Q: The target is a DUF5069 domain-containing protein from unclassified Cyanobacteriota: MSPTSPREGTETVAGIGWMARMIDKARLDAQGELAQFDLVYPCPMDRRLLEQLGIDGPAFQQVVLANETDEAIVAELQSRNLLPA

The starting nanobody, numbered sequentially, is: QVQLVESGGGSVQAGGSLRLSCAASGQTLAYWPVGWFRQAPGKEREGVAALGGLNGRTYYADSVKGRFTVSLDNAKNTVYLQMNSLKPEDTALYYCAASNLPFGRPLDPSEYDYWGQGTQVTVSA

Computed backbone of the complex, before any changes:
Amino acid sequence: MSPTSPREGTETVAGIGWMARMIDKARLDAQGELAQFDLVYPCPMDRRLLEQLGIDGPAFQQVVLANETDEAIVAELQSRNLLPA
Amino acid sequence: QVQLVESGGGSVQAGGSLRLSCAASGQTLAYWPVGWFRQAPGKEREGVAALGGLNGRTYYADSVKGRFTVSLDNAKNTVYLQMNSLKPEDTALYYCAASNLPFGRPLDPSEYDYWGQGTQVTVSA
């Protein structure tokens, strides 16, 4: 299997920059495949976004692993009152 | 393609109040960090107040704390800066700025990618 590198930090999910990249990093990290890109989860930028969301790295990762699409991840964060509806 | 337009500047006597508006198009500000900055003649641009997009936190320069309030009206996609107890030292060109990335220094202008044209605030003694 040849994993795809994380999306760029400028690509948005729900209009939020870095979110696409952090989602991909959380998923790759859980698969043991992030280090090949010389990336870590969470990095300093991930920590900034996690703080704004009000969720820690492991908890966000579990949301990502439980939801197959960006839309489902956003819906879950909204259901937890971490994103506005 | 984000566009920011400031308004509400003007002249006022010391002790007075003004409310600045920053209207956005092309992007919803509810998810974006937004900051207010000012630049007086001969000085560097400095951060005044900022609103975190997702977490709702507000940040203020020590010089304006207790006098200025930043807020967001989601329905109008507009950020406000309420300026009370104005002083001659507050005289400056005021800018609205936005970023779609997380920021670590909310009052640092280098953290922001989108800027308005500015609105002049003049406070006379």

All structures and binding outcomes here are computed by a prediction model, not measured.

The first step changes binder Thr28 to Arg and Trp32 to Leu in CDR1, Arg57 to Lys in CDR2, and Arg105 to Ser in CDR3. What happens?

A: The start has no reliable pose, so its contacts are unknown. Predicted binding is improved, making this the template. Arg28 hydrogen-bonds to the target's Ala85 backbone, and Lys57 forms a salt bridge with target Glu51. Leu32 grazes target Gly15; Ser105 makes no lasting contact. The two polar links may help anchor the binder.

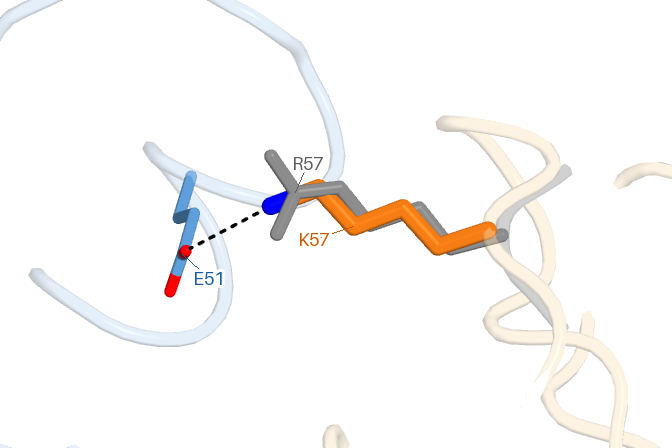
Arg57 to Lys beside target Glu51, with old side chains gray, new ones orange and target residues blue. Only one of the repeated predictions is pictured each time, with dashes for its possible hydrogen bonds; the text goes by what most predictions agree on, which may be fewer bonds.

Q: What about Arg28 to Lys, Tyr31 to Phe and, in CDR3, Asn100 to Gln?

A: Besides Arg28's bond, Tyr31 packs against target Ala14, Ile16, Leu83 and Pro84, hydrogen-bonding to Gln78 and the Pro84 backbone. Asn100 pairs backbones with target Gly17. The predicted effect is negative, so the template stays. No dependable pose emerges, perhaps because Phe lacks tyrosine's hydrogen-bonding hydroxyl.

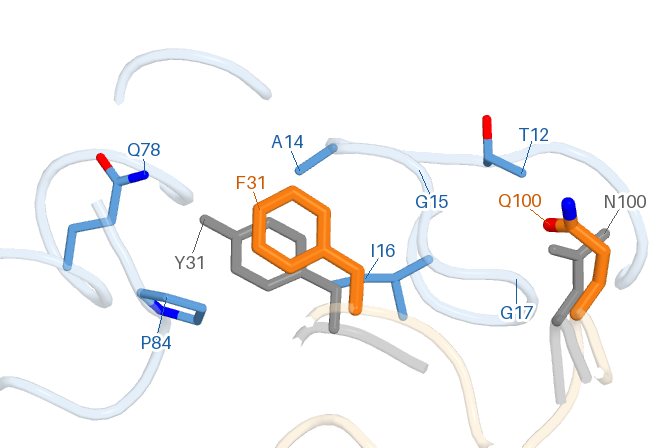
Tyr31 to Phe and Asn100 to Gln, near target Gly17, Gln78 and Pro84.

Q: And Asn100 to Gln with Gly52 to Leu and Asn55 to Thr in CDR2?

A: Gly52 skims target Gln52, while Asn55 packs and pairs backbones with it. The modelled interface improves, and all three carry forward. Leu52 now packs against target Gln52, Thr55 only brushes that area, and Gln100 keeps the backbone bond. Added packing may explain it, including Arg28 on target Pro84 and Pro102 on target Trp18.

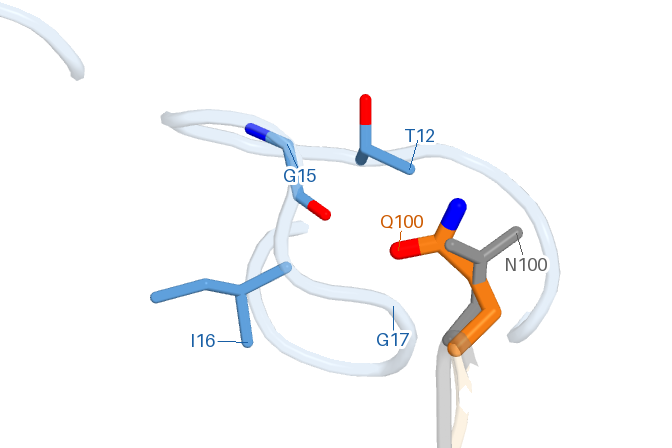
Asn100 to Gln beside target Thr12, Gly15 and Gly17.

Q: Leu32 to Lys, Leu101 to Val and Phe103 to Leu?

A: Leu32 grazes target Gly15, Leu101 rests on target Gly17 and Trp18, and Phe103's backbone bonds to target Gln52. This is expected to hurt badly and is dropped. Without a reliable pose, the cause is unclear.

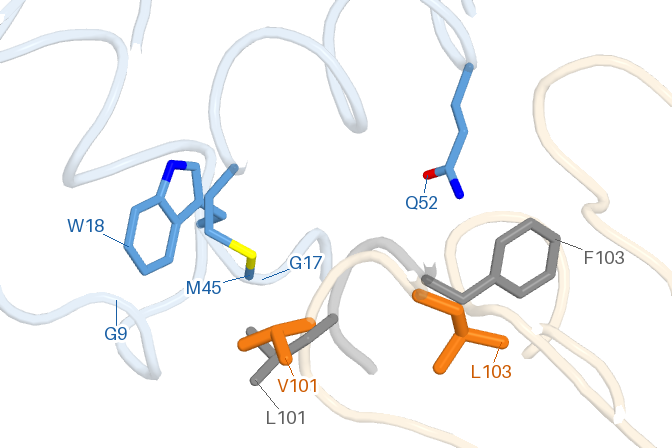
Leu101 to Val and Phe103 to Leu, near target Gly17, Trp18 and Gln52.

Q: How about Leu32 to Ile, Gln100 to Asn, Phe103 to Pro and Gly104 to Glu?

A: The first three make the contacts just described; Gly104 brushes target Arg48. Predicted binding is essentially unchanged, and the template stands. Ile32, Pro103 and Glu104 touch only lightly, and some packing by Arg28 and Leu54 goes, while Thr55 gains some. Asn100 keeps the Gly17 bond, plausibly because it uses only backbone atoms.

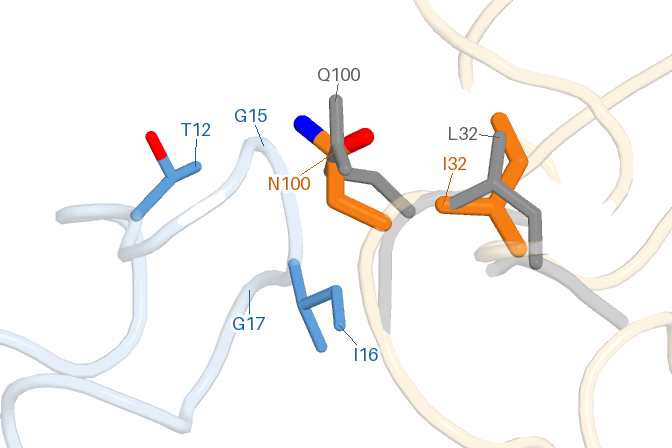
Gln100 to Asn and Leu32 to Ile, near target Gly15 and Gly17.

Q: Arg28 to Phe, Gln100 to His and Gly104 to Tyr?

A: Arg28 bonds to the target's Pro84 and Ala85 backbone, Gln100 to Gly17, and Gly104 barely reaches Arg48. The modelled interface deteriorates sharply, so none is kept. No pose is trustworthy; Phe cannot supply arginine's hydrogen bonds, and three new rings may crowd the site.

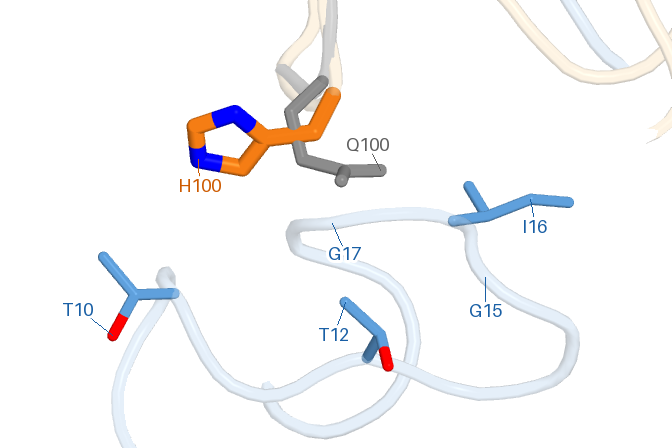
Gln100 to His beside target Thr12, Gly15 and Gly17.

Q: What of Thr55 to Asn, a reversion, with Leu101 to Ser?

A: Thr55 skims target Glu51 through Gly54, and Leu101 lies against target Gly17 and Trp18. Predicted binding is greatly improved, giving a new template. Asn55 packs on target Gln52, replacing Leu52 there. Ser101 loses steady contact, but Pro102 gains packing on target Gly17 and a backbone bond to Gln52, while Phe103 reaches target Trp18. Removing leucine may let CDR3 settle better, though neither change is isolated.

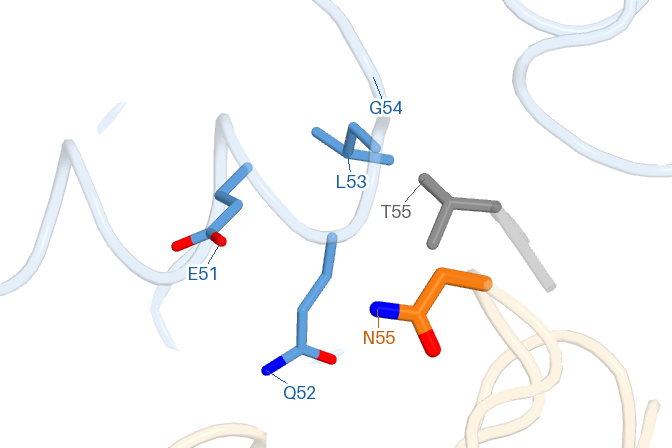
Thr55 to Asn beside target Glu51, Gln52 and Leu53.

Q: Leu52 to Ile, Leu54 to Ala and Pro102 to Ala?

A: Leu52 grazes target Gln52, Leu54 packs on target Gln52 and Leu53, and Pro102 sits against target Gly17 and Leu49. The predicted effect is strongly negative; the template stays. Ile52 packs on target Gln52 and Ala102 on Arg48 and Leu49, but Ala54 barely reaches anything, and Phe103 loses its packing on target Trp18 and Met45. Less hydrophobic burial is a likely cause.

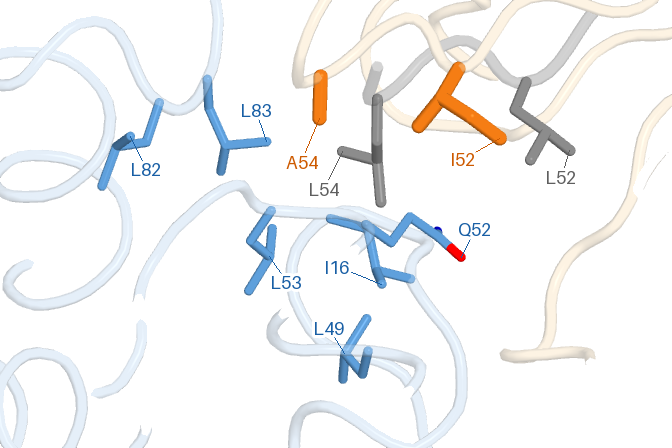
Leu54 to Ala and Leu52 to Ile, near target Gln52, Leu53 and Leu83.

Q: Arg28 to Tyr, Ala30 to Pro and Leu54 to Val?

A: Arg28 bonds to target Ala85, Ala30 rests on target Pro84, and Leu54 on target Gln52 and Leu53. Predicted binding is much reduced, and these are discarded. No firm pose remains. Proline may distort CDR1, or valine may be too short.

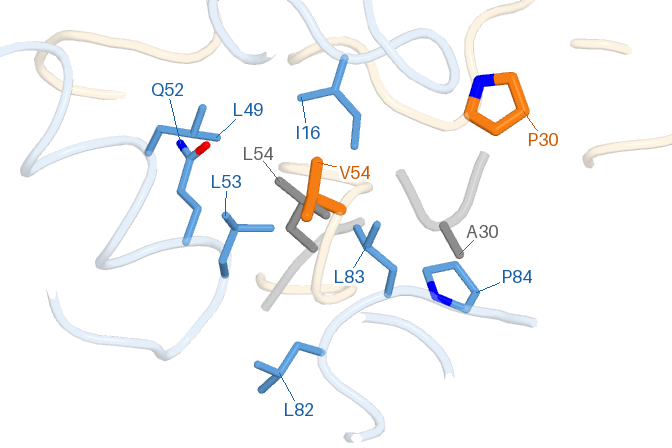
Leu54 to Val and Ala30 to Pro, near target Leu53 and Pro84.

Q: Pro33 to Val, Ser101 to Asn and Gly104 to Ile?

A: None of these touches the target steadily. The step is expected to help and becomes the template. The new residues make no steady contact either, but Leu54 gains packing on target Ile16, and Gln100 on Gly15. The benefit may come indirectly, through loop shape.

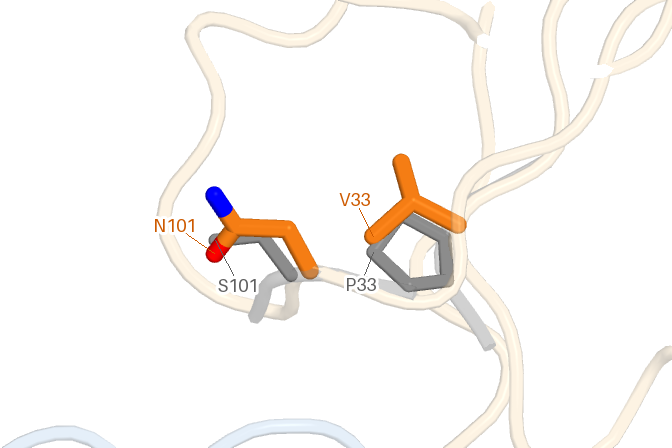
Pro33 to Val and Ser101 to Asn, with no target residue close enough to draw.

Q: Gln27 to Trp in CDR1, with Pro102 to Met?

A: Gln27 brushes target Ala14 and Gly15. Pro102 packs on target Gly17 and Leu49, its backbone bonding to Gln52. The modelled interface deteriorates severely, so the template holds. The pose becomes uncertain, possibly because proline's compact, rigid ring helps seat CDR3.

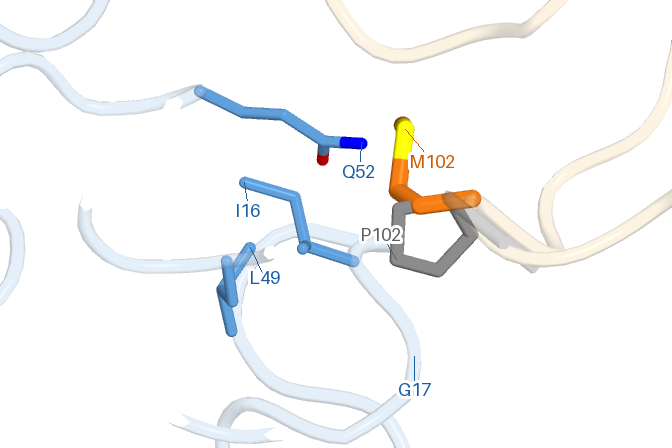
Pro102 to Met near target Gly17, Leu49 and Gln52.

Q: Gln27 to Asn and Phe103 to Glu?

A: Gln27 touches only lightly, while Phe103 packs against target Trp18, Met45, Arg48 and Leu49. The predicted effect is heavily negative, and neither is kept. Asn27 bonds to the target's Ala14 backbone. Glu103 forms a salt bridge with target Arg48 but no longer packs on Trp18 or Leu49. The new polar links apparently cannot replace a ring on this largely hydrophobic patch.

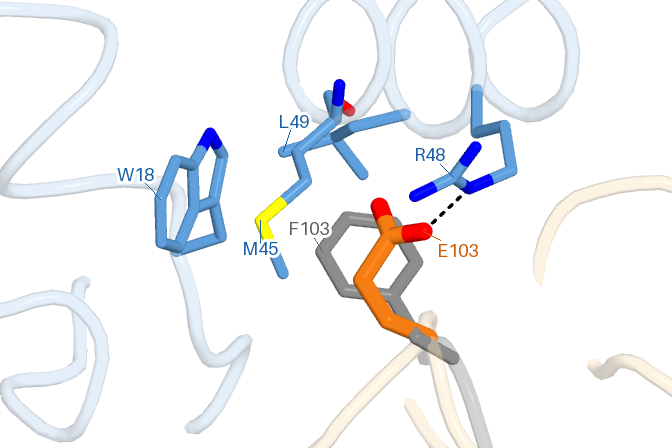
Phe103 to Glu among target Trp18, Met45, Arg48 and Leu49.

Q: Gln100 to Ser and Pro102 to Leu?

A: Gln100 packs on target Thr12 and Gly15 besides bonding to Gly17; Pro102 lies against target Gly17 and Leu49. Predicted binding is sharply reduced, so the template stays. Ser100 keeps only the backbone bond, Leu102 packs on target Gln52 instead, and Leu54 loses its packing on target Ile16. A looser fit along this target loop may be responsible.

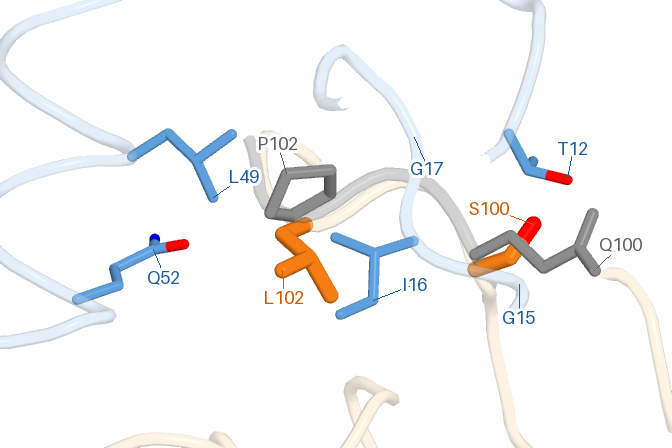
Gln100 to Ser and Pro102 to Leu, near target Thr12, Gly17 and Gln52.

Q: Ala30 to Trp, Leu52 to Asn and Phe103 to Gln?

A: Ala30 meets target Pro84, Leu52 skims target Gln52, and Phe103 covers the patch around target Trp18. This is expected to hurt greatly and is set aside. No convincing pose survives. A polar residue at 103 is again suspect, though Trp30 could also clash.

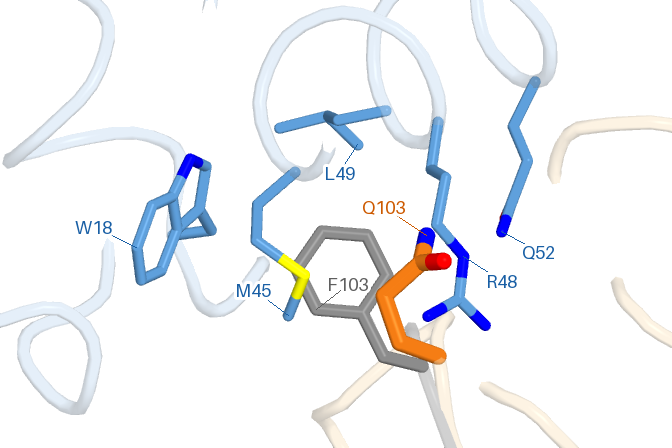
Phe103 to Gln laid onto the template's pose, near target Trp18, Met45 and Leu49.

Q: Arg28 to Asn, Gly56 to Arg and Gln100 to Asn?

A: Arg28 bonds to target Ala85, Gly56 has no steady contact, and Gln100 lies along target Thr12, Gly15 and Gly17. Predicted binding is about the same, and the template is retained. Asn28 only grazes Ala85, and Arg56 finds no stable partner. Asn100 keeps glutamine's contacts and adds a bond to the target's Gly15 backbone, perhaps offsetting the lost one.

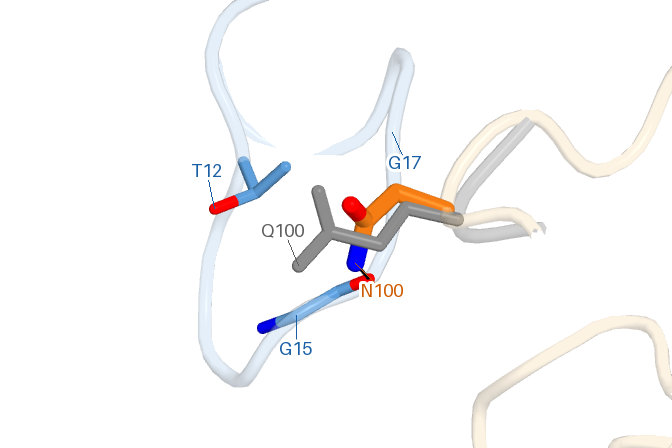
Gln100 to Asn beside target Thr12, Gly15 and Gly17.

Q: Tyr31 to Gln, Leu54 to Phe and Gln100 to Gly?

A: Tyr31 bridges the target's Ala14 and Pro84 loops, Leu54 packs on target Ile16, Gln52 and Leu53, and Gln100 on Thr12 and Gly15. The modelled interface deteriorates markedly, and the changes are rejected. No reliable pose is left, probably because packing is disturbed in all three CDRs.

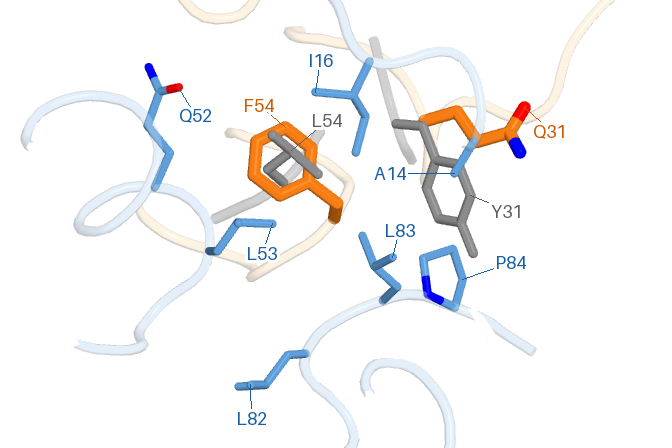
Tyr31 to Gln and Leu54 to Phe, near target Ile16, Leu53 and Pro84.

Q: Which design comes out best?

A: The template formed by adding Val33, Asn101 and Ile104. It has a confident modelled interface and far better predicted binding than the start: QVQLVESGGGSVQAGGSLRLSCAASGQRLAYLVVGWFRQAPGKEREGVAALLGLNGKTYYADSVKGRFTVSLDNAKNTVYLQMNSLKPEDTALYYCAASQNPFISPLDPSEYDYWGQGTQVTVSA

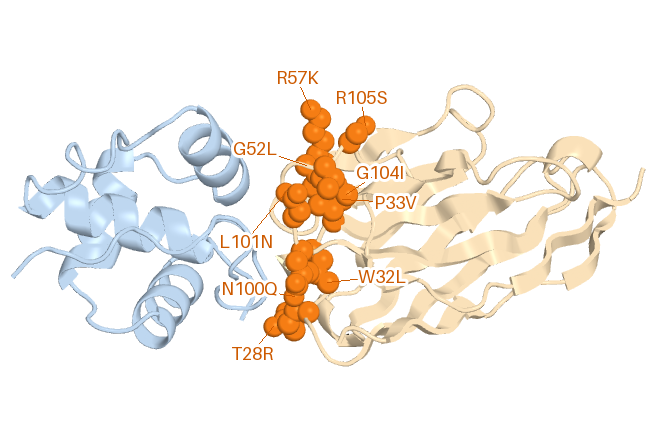
The final complex, target pale blue and binder pale orange, with side chains differing from the start as orange spheres.

Q: What does this target want from a binder?

A: The changes come in groups, so single-position preferences are inferences. In CDR1, the predictions favor Tyr31, whose ring and hydroxyl suit target Ile16, Leu83, Pro84 and Gln78, with small Ala30 against Pro84. Arg28 bonds to target Ala85, though Asn appears tolerable there. In CDR2, they favor Leu54 against target Ile16 and Leu53, and Asn55 on Gln52.

In CDR3, they favor Gln or Asn at 100, pairing backbones with target Gly17, a small polar residue at 101, rigid Pro102, and aromatic Phe103 over target Trp18, Met45, Arg48 and Leu49. They argue against aromatics at 28, replacing Tyr31, Leu54 or Pro102, and trading Phe103's packing for polar contacts, even a salt bridge.